A lone phenylalanine, the only aromatic residue in a site rich in acids and glutamines, sits on a strand of our target, a PF09345 domain protein from Leptospira. The binder is a 121-residue nanobody, followed here through a ranked series of variants. Every structure and outcome is a computational prediction, and none comes from an experiment.

Target sequence: MSLNNQIFSEDQLQLEVVDGDEILIRWLGKSVQRNPSQFIIPTLSDVMKRGSNQHKAVIWDFRELEYMNSSTITPVIKTLEMIKKGNGKVKLIYNKTKKWQDLSFSALRIFETKDGRIQVIGQ

Starting nanobody: QVQLVESGGGLVQPGGSLRLSCAASGFTFSEFFMNWVRQPPGKGLEWVSGIGSSGITTTYADSVEGRFTIIRDNDKKMVYLQMTSLKTEDTAVYYCARYVRINRNGGAKHEGQGTQVTVSS

Modelled complex:
Amino acid sequence: MSLNNQIFSEDQLQLEVVDGDEILIRWLGKSVQRNPSQFIIPTLSDVMKRGSNQHKAVIWDFRELEYMNSSTITPVIKTLEMIKKGNGKVKLIYNKTKKWQDLSFSALRIFETKDGRIQVIGQ
Amino acid sequence: QVQLVESGGGLVQPGGSLRLSCAASGFTFSEFFMNWVRQPPGKGLEWVSGIGSSGITTTYADSVEGRFTIIRDNDKKMVYLQMTSLKTEDTAVYYCARYVRINRNGGAKHEGQGTQVTVSS
């Protein structure tokens, strides 16, 4: 990483934050905690705040995530709800060729905003 | 009790190679994303490399990509860091870690003593 990248690693899950023209969050490993919100929400909230302060979109890149339990969708949805009520910009990118990702993330298109602040992109 | 025991450091000339080892006990090793972090003299902790619990996902800091290789053995509860083409800038105490919070203020929590790597002519 050519910048001072930030790494947040707990149990089987790692979030790698790369600063650039957009702020990239790479979701890596497996999200299997019983209560993942205690790790995920503060981490996402801090990065989203930094993105807003820098007038940058934040990319949530799930394409390399190996697995996600049902509990993990809750903090993702809660954070999307907070962004929708606020002024943050997020691009959620998932791998549409992975069946479990397509099932889990395509439904989140309901959070997409008319102005493009929230985008959900299958790739 | 959780223990992470790093070993394999030493004094090596620029361009040399070393292989670091990390022996884990006291937790379910196969359930953790494992990382190498390092602390250069007089500086804060910086992240070096990580490996997912299954060994499939590997990631590297830009400064070490192409030179270092992270490997894990879940049966032996070991993480390794194969270092090649070492530079004086790689001089640091190296730690393996399972909980990492490295931001602009530093802050990885290391549970072992670390192993010193010194690259000097």

Numbering runs sequentially along each chain and follows no antibody scheme. At the start, the binder's CDR3 makes backbone hydrogen bonds to target I7 and S9, CDR1 meets the target loop at D11 and Q12, and CDR2 reaches target Q12, L28 and E66. Each design is made from the best so far, the baseline, and compared with it.

## Design 1: N103->T

Binder N103, in CDR3, only grazes target Q6. Predicted binding with N103->T improves, and the change enters the baseline. The threonine rests against target F8. Its methyl group probably suits the ring, and its branched side chain may favor an extended backbone.

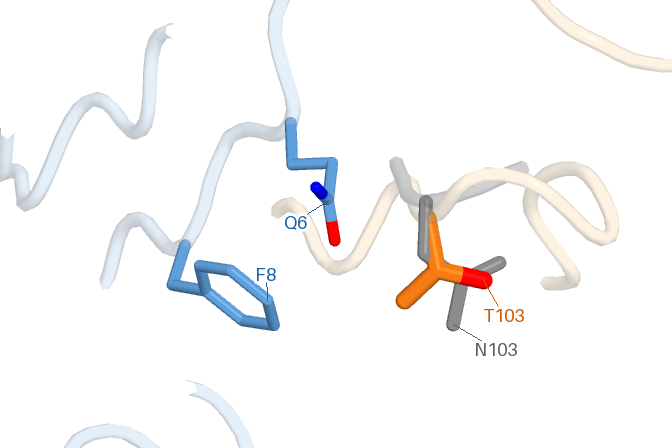
N103->T with target Q6 and F8, showing the old side chain in gray, the new one in orange and target residues in blue. Dashes in these pictures mark polar contacts in a single prediction; only those that persist from model to model count as bonds in the text.

## Design 2: T57->V

In CDR2, binder T57 lies against target L28 and hydrogen-bonds to target E66. The T57->V variant is expected to bind worse, so threonine stays. Valine has nearly the same shape and keeps the L28 contact but cannot bond to E66, which points to the missing hydroxyl as the cost.

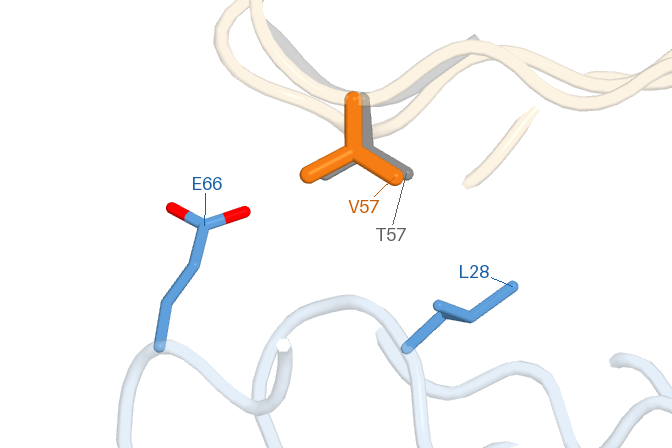
T57->V with target L28 and E66.

## Design 3: R98->G

Binder R98, at the base of CDR3, just brushes target S9 and E10. When R98->G is modeled, the complex is greatly destabilized, and the baseline stands. No reliable pose emerges. Such faint contacts hardly explain the loss; glycine may instead leave the foot of the loop too flexible.

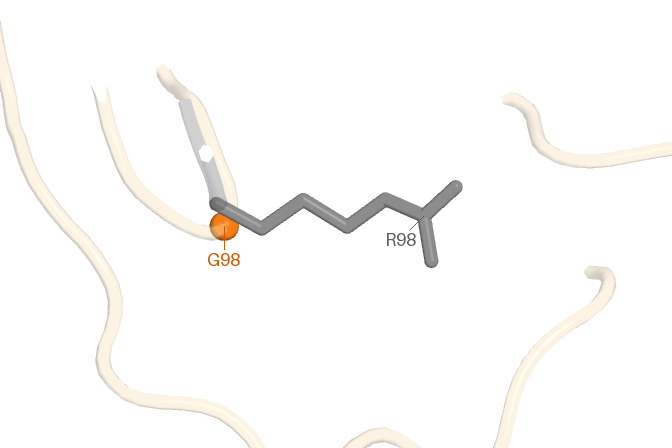
R98->G laid onto the earlier design's pose, with no target residue near enough to draw.

## Design 4: S53->N

Binder S53, in CDR2, sits against target Q12 and hydrogen-bonds to it. By the model's reckoning, the S53->N variant is a far weaker binder than the baseline, and it is set aside. Its placement is uncertain, but the larger amide may not fit where a small hydroxyl does.

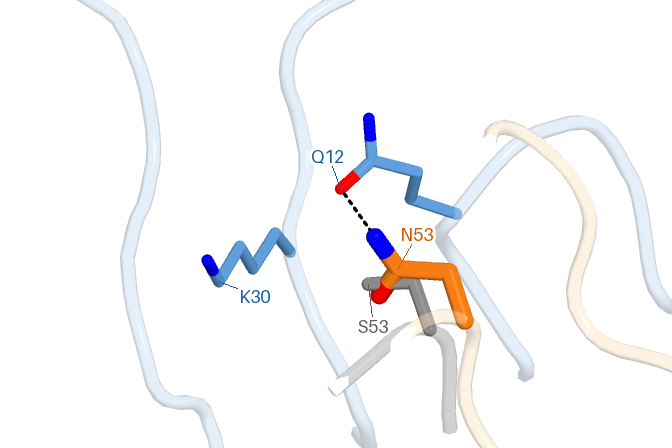
S53->N with target Q12 and K30.

## Design 5: F32->R and R98->N

Binder F32, in CDR1, leans on target D11, while binder R98 skims target S9 and E10. The variant with F32->R and R98->N is a keeper, predicted to bind better, and both changes carry forward. R32 retains the packing and adds a salt bridge to D11, whereas N98 only grazes S9 and D11. The charge pair is a plausible reason, though this design cannot separate the two changes.

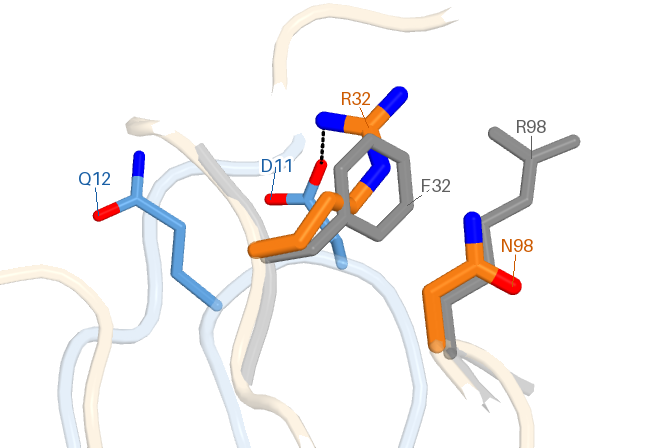
F32->R and R98->N with target D11 and Q12.

## Design 6: N35->L

Just past CDR1, binder N35 hydrogen-bonds to target S9 and Q14. In the N35->L variant, predicted recognition of the target is far poorer than in the baseline, so asparagine remains. The model cannot place this variant with confidence. Leucine is similar in size but nonpolar, and presumably leaves those target groups without a partner.

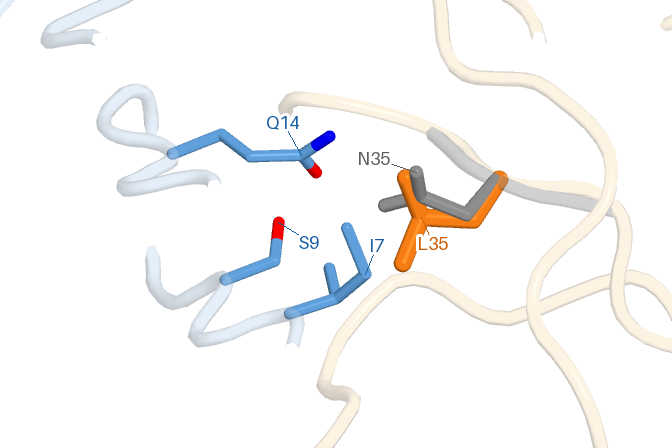
N35->L laid onto the earlier design's pose, with target I7, S9 and Q14.

## Design 7: R32->Y and I56->T

Binder R32 pairs with target D11, and binder I56, in CDR2, scarcely reaches target E66. Computed binding with R32->Y and I56->T worsens, and neither is kept. Y32 still contacts D11 but without a salt bridge, T56 stays marginal, and binder S54 loses its hydrogen bond to E66. Either lost interaction could contribute.

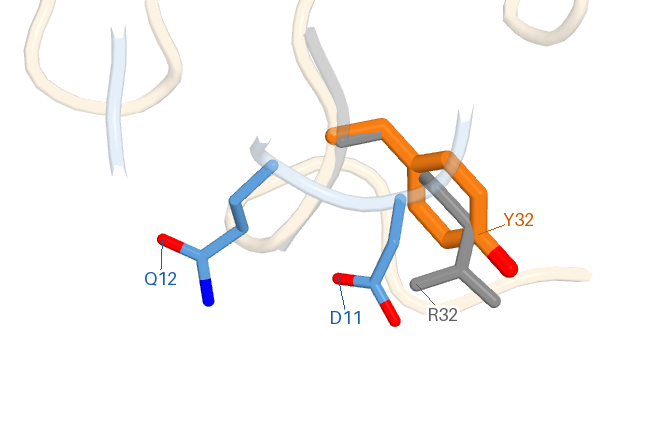
R32->Y with target D11 and Q12.

## Design 8: R101->T

Binder R101, in CDR3, lies against target F8. The R101->T variant is expected to bind far worse, leaving the baseline as it is. There is no trustworthy pose to inspect, but a short threonine may cover the ring less well than arginine's long chain and flat, charged tip.

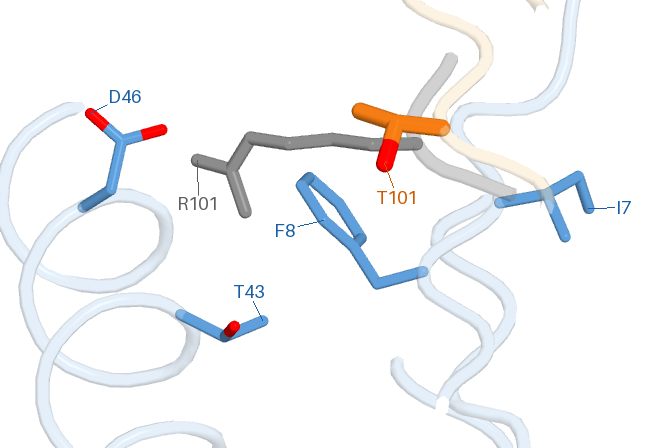
R101->T with target I7, F8, T43 and D46.

## Design 9: R32->Y

Here binder R32, the salt-bridge partner of target D11, changes on its own. When R32->Y is modeled, the complex is strongly destabilized, so arginine stays. Tyrosine preserves the packing against D11, suggesting that the charge is what matters. The contacts do not explain why the loss is milder alongside I56->T.

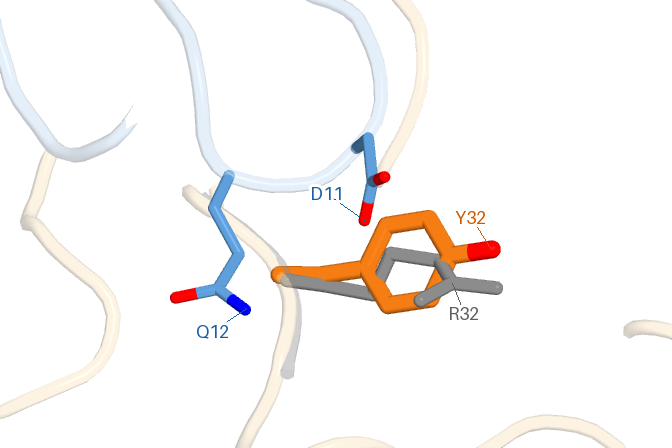
R32->Y alone, with target D11 and Q12.

## Design 10: I56->H

Binder I56 has only a glancing contact with target E66. By the model's reckoning, the I56->H variant is about as good a binder as the baseline, which keeps isoleucine. Histidine makes no lasting contact with the target, as would suit a position on the fringe of the interface.

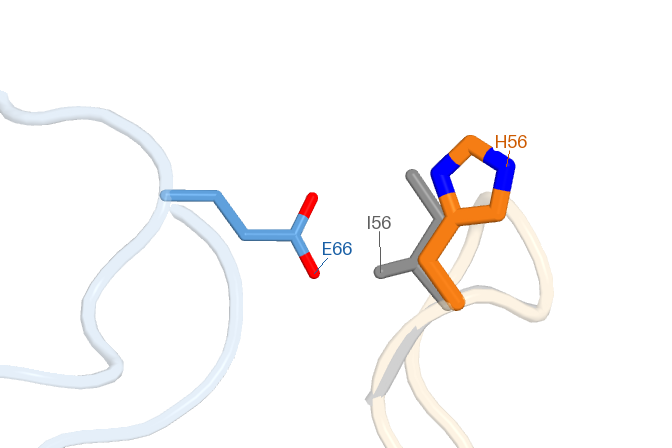
I56->H with target E66.

## Design 11: R32->Y and R101->V

Binder R32 pairs with target D11, and binder R101 rests on target F8. The variant with R32->Y and R101->V is one to drop, predicted to bind far worse. It settles into no dependable pose. Since R32->Y is very costly alone, we cannot tell how much the valine contributes.

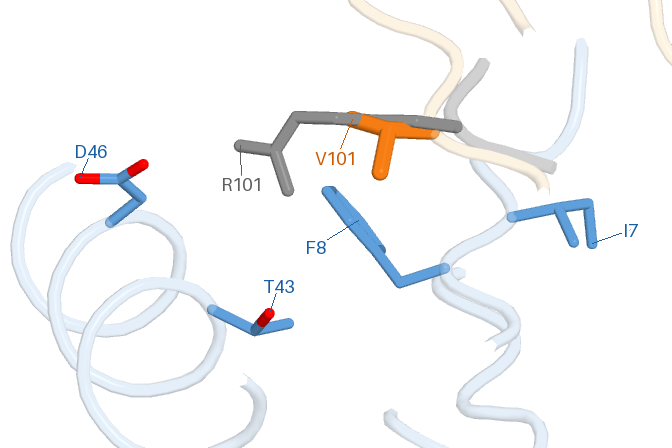
R101->V with target I7, F8, T43 and D46.

## Design 12: G52->S

Binder G52, in CDR2, has no persistent contact with the target. In the G52->S variant, predicted recognition is improved, and this becomes the baseline. The serine hydrogen-bonds to target E66, joining binder S54 and T57. A carboxylate can accept bonds from several directions, so another small donor probably helps hold it.

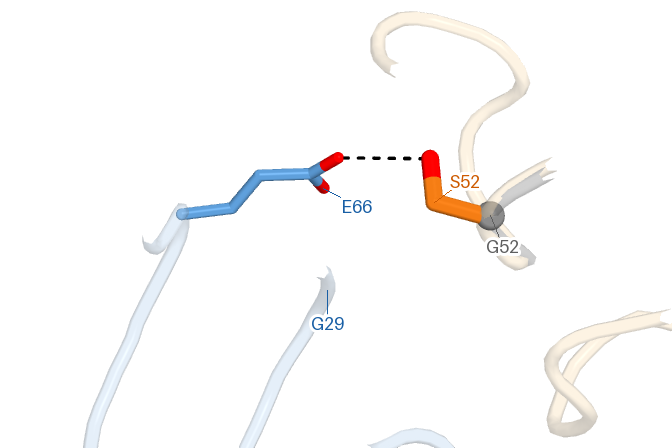
G52->S with target G29 and E66.

## Design 13: T57->R

Binder T57 belongs to that cluster around target E66 and also touches target L28. Predicted binding with T57->R worsens sharply, and the change is discarded. Arginine forms a salt bridge with target E64 but comes close to the like charge of target R26. The threonine's contacts disappear, along with the bonds from binder S52 and S54 to E66 and the packing of binder S53 on target Q12. The long side chain seems to unseat much of CDR2.

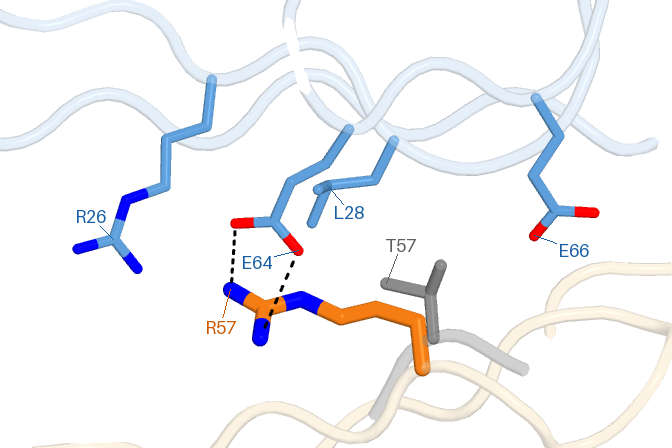
T57->R with target R26, L28, E64 and E66.

## Design 14: R104->Q

Binder R104, in CDR3, contacts target Q6 and R50 and forms a salt bridge with target D19. The R104->Q variant is expected to bind about equally, and the baseline keeps arginine. Glutamine only brushes Q6 and R50. Losing the attraction to D19 may be offset by relief from the repulsion of R50.

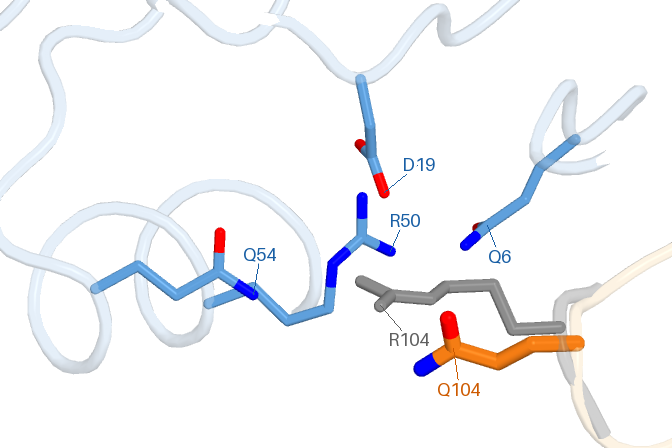
R104->Q with target Q6, D19, R50 and Q54.

## Design 15: R101->T

Binder R101 still rests on target F8 in the baseline, which now carries S52. When R101->T is modeled in this background, the complex is again greatly destabilized, and arginine stays. This time threonine is seen against F8, so mere contact does not explain the difference. Arginine's reach or charge may be what counts.

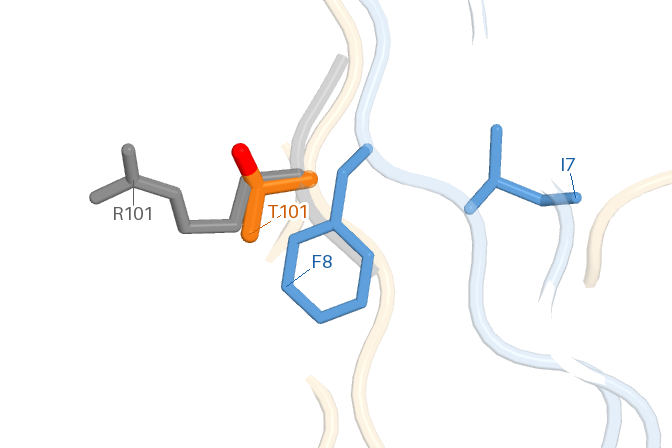
R101->T with target I7 and F8.

## Design 16: F33->M

Binder F33, in CDR1, nestles among target Q12, Q14, L28 and G29, and its backbone hydrogen-bonds to that of target D11. By the model's reckoning, the F33->M variant is a far weaker binder, and it is not adopted. No convincing pose results. A flexible methionine probably cannot fill this space as the flat, rigid ring does.

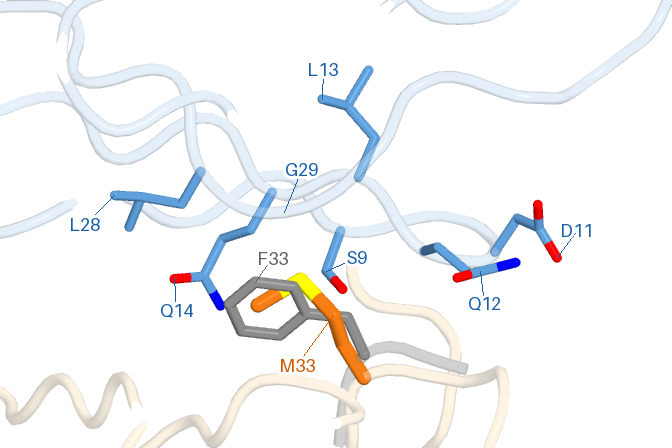
F33->M with target S9, D11, Q12, L13, Q14, L28 and G29.

## What the target wants

The best of the series is design 12, which carries F32->R, G52->S, R98->N and N103->T. It is predicted to bind far better than the start, and its interface is modeled with confidence.

Final nanobody: QVQLVESGGGLVQPGGSLRLSCAASGFTFSERFMNWVRQPPGKGLEWVSGISSSGITTTYADSVEGRFTIIRDNDKKMVYLQMTSLKTEDTAVYYCANYVRITRNGGAKHEGQGTQVTVSS

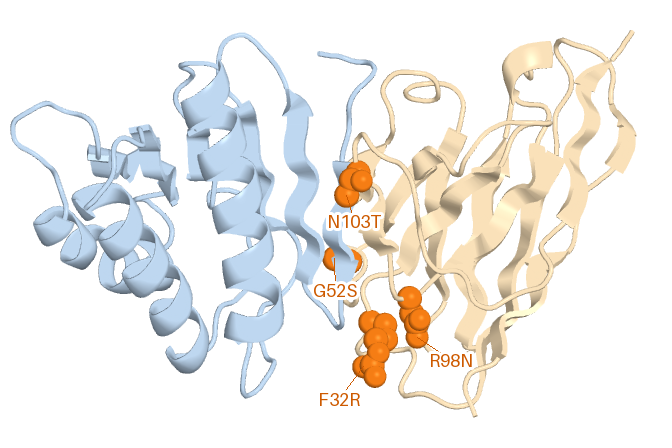
The final complex, with the target in pale blue, the binder in pale orange and side chains that differ from the start as orange spheres.

The predictions favor a CDR3 that runs along the target strand, with binder V100 and I102 making backbone bonds while R101 and T103 lie against target F8. In and beside CDR1, they favor a positive charge at binder position 32 for target D11, an aromatic ring at 33, and a polar amide at 35 for target S9 and Q14. In CDR2 they favor small hydroxyl side chains, at binder positions 52, 54 and 57 around target E66 and at 53 against target Q12.

Binder positions 56 and 104 look more forgiving, at least of histidine and glutamine respectively. The predictions disfavor glycine at 98, threonine at 101, tyrosine at 32, methionine at 33, nonpolar replacements at 35 or 57, and extra bulk at 53 or 57. Although the site is acidic, positive charge appears to help only where it fits without displacing its neighbors or approaching one of the target's own arginines.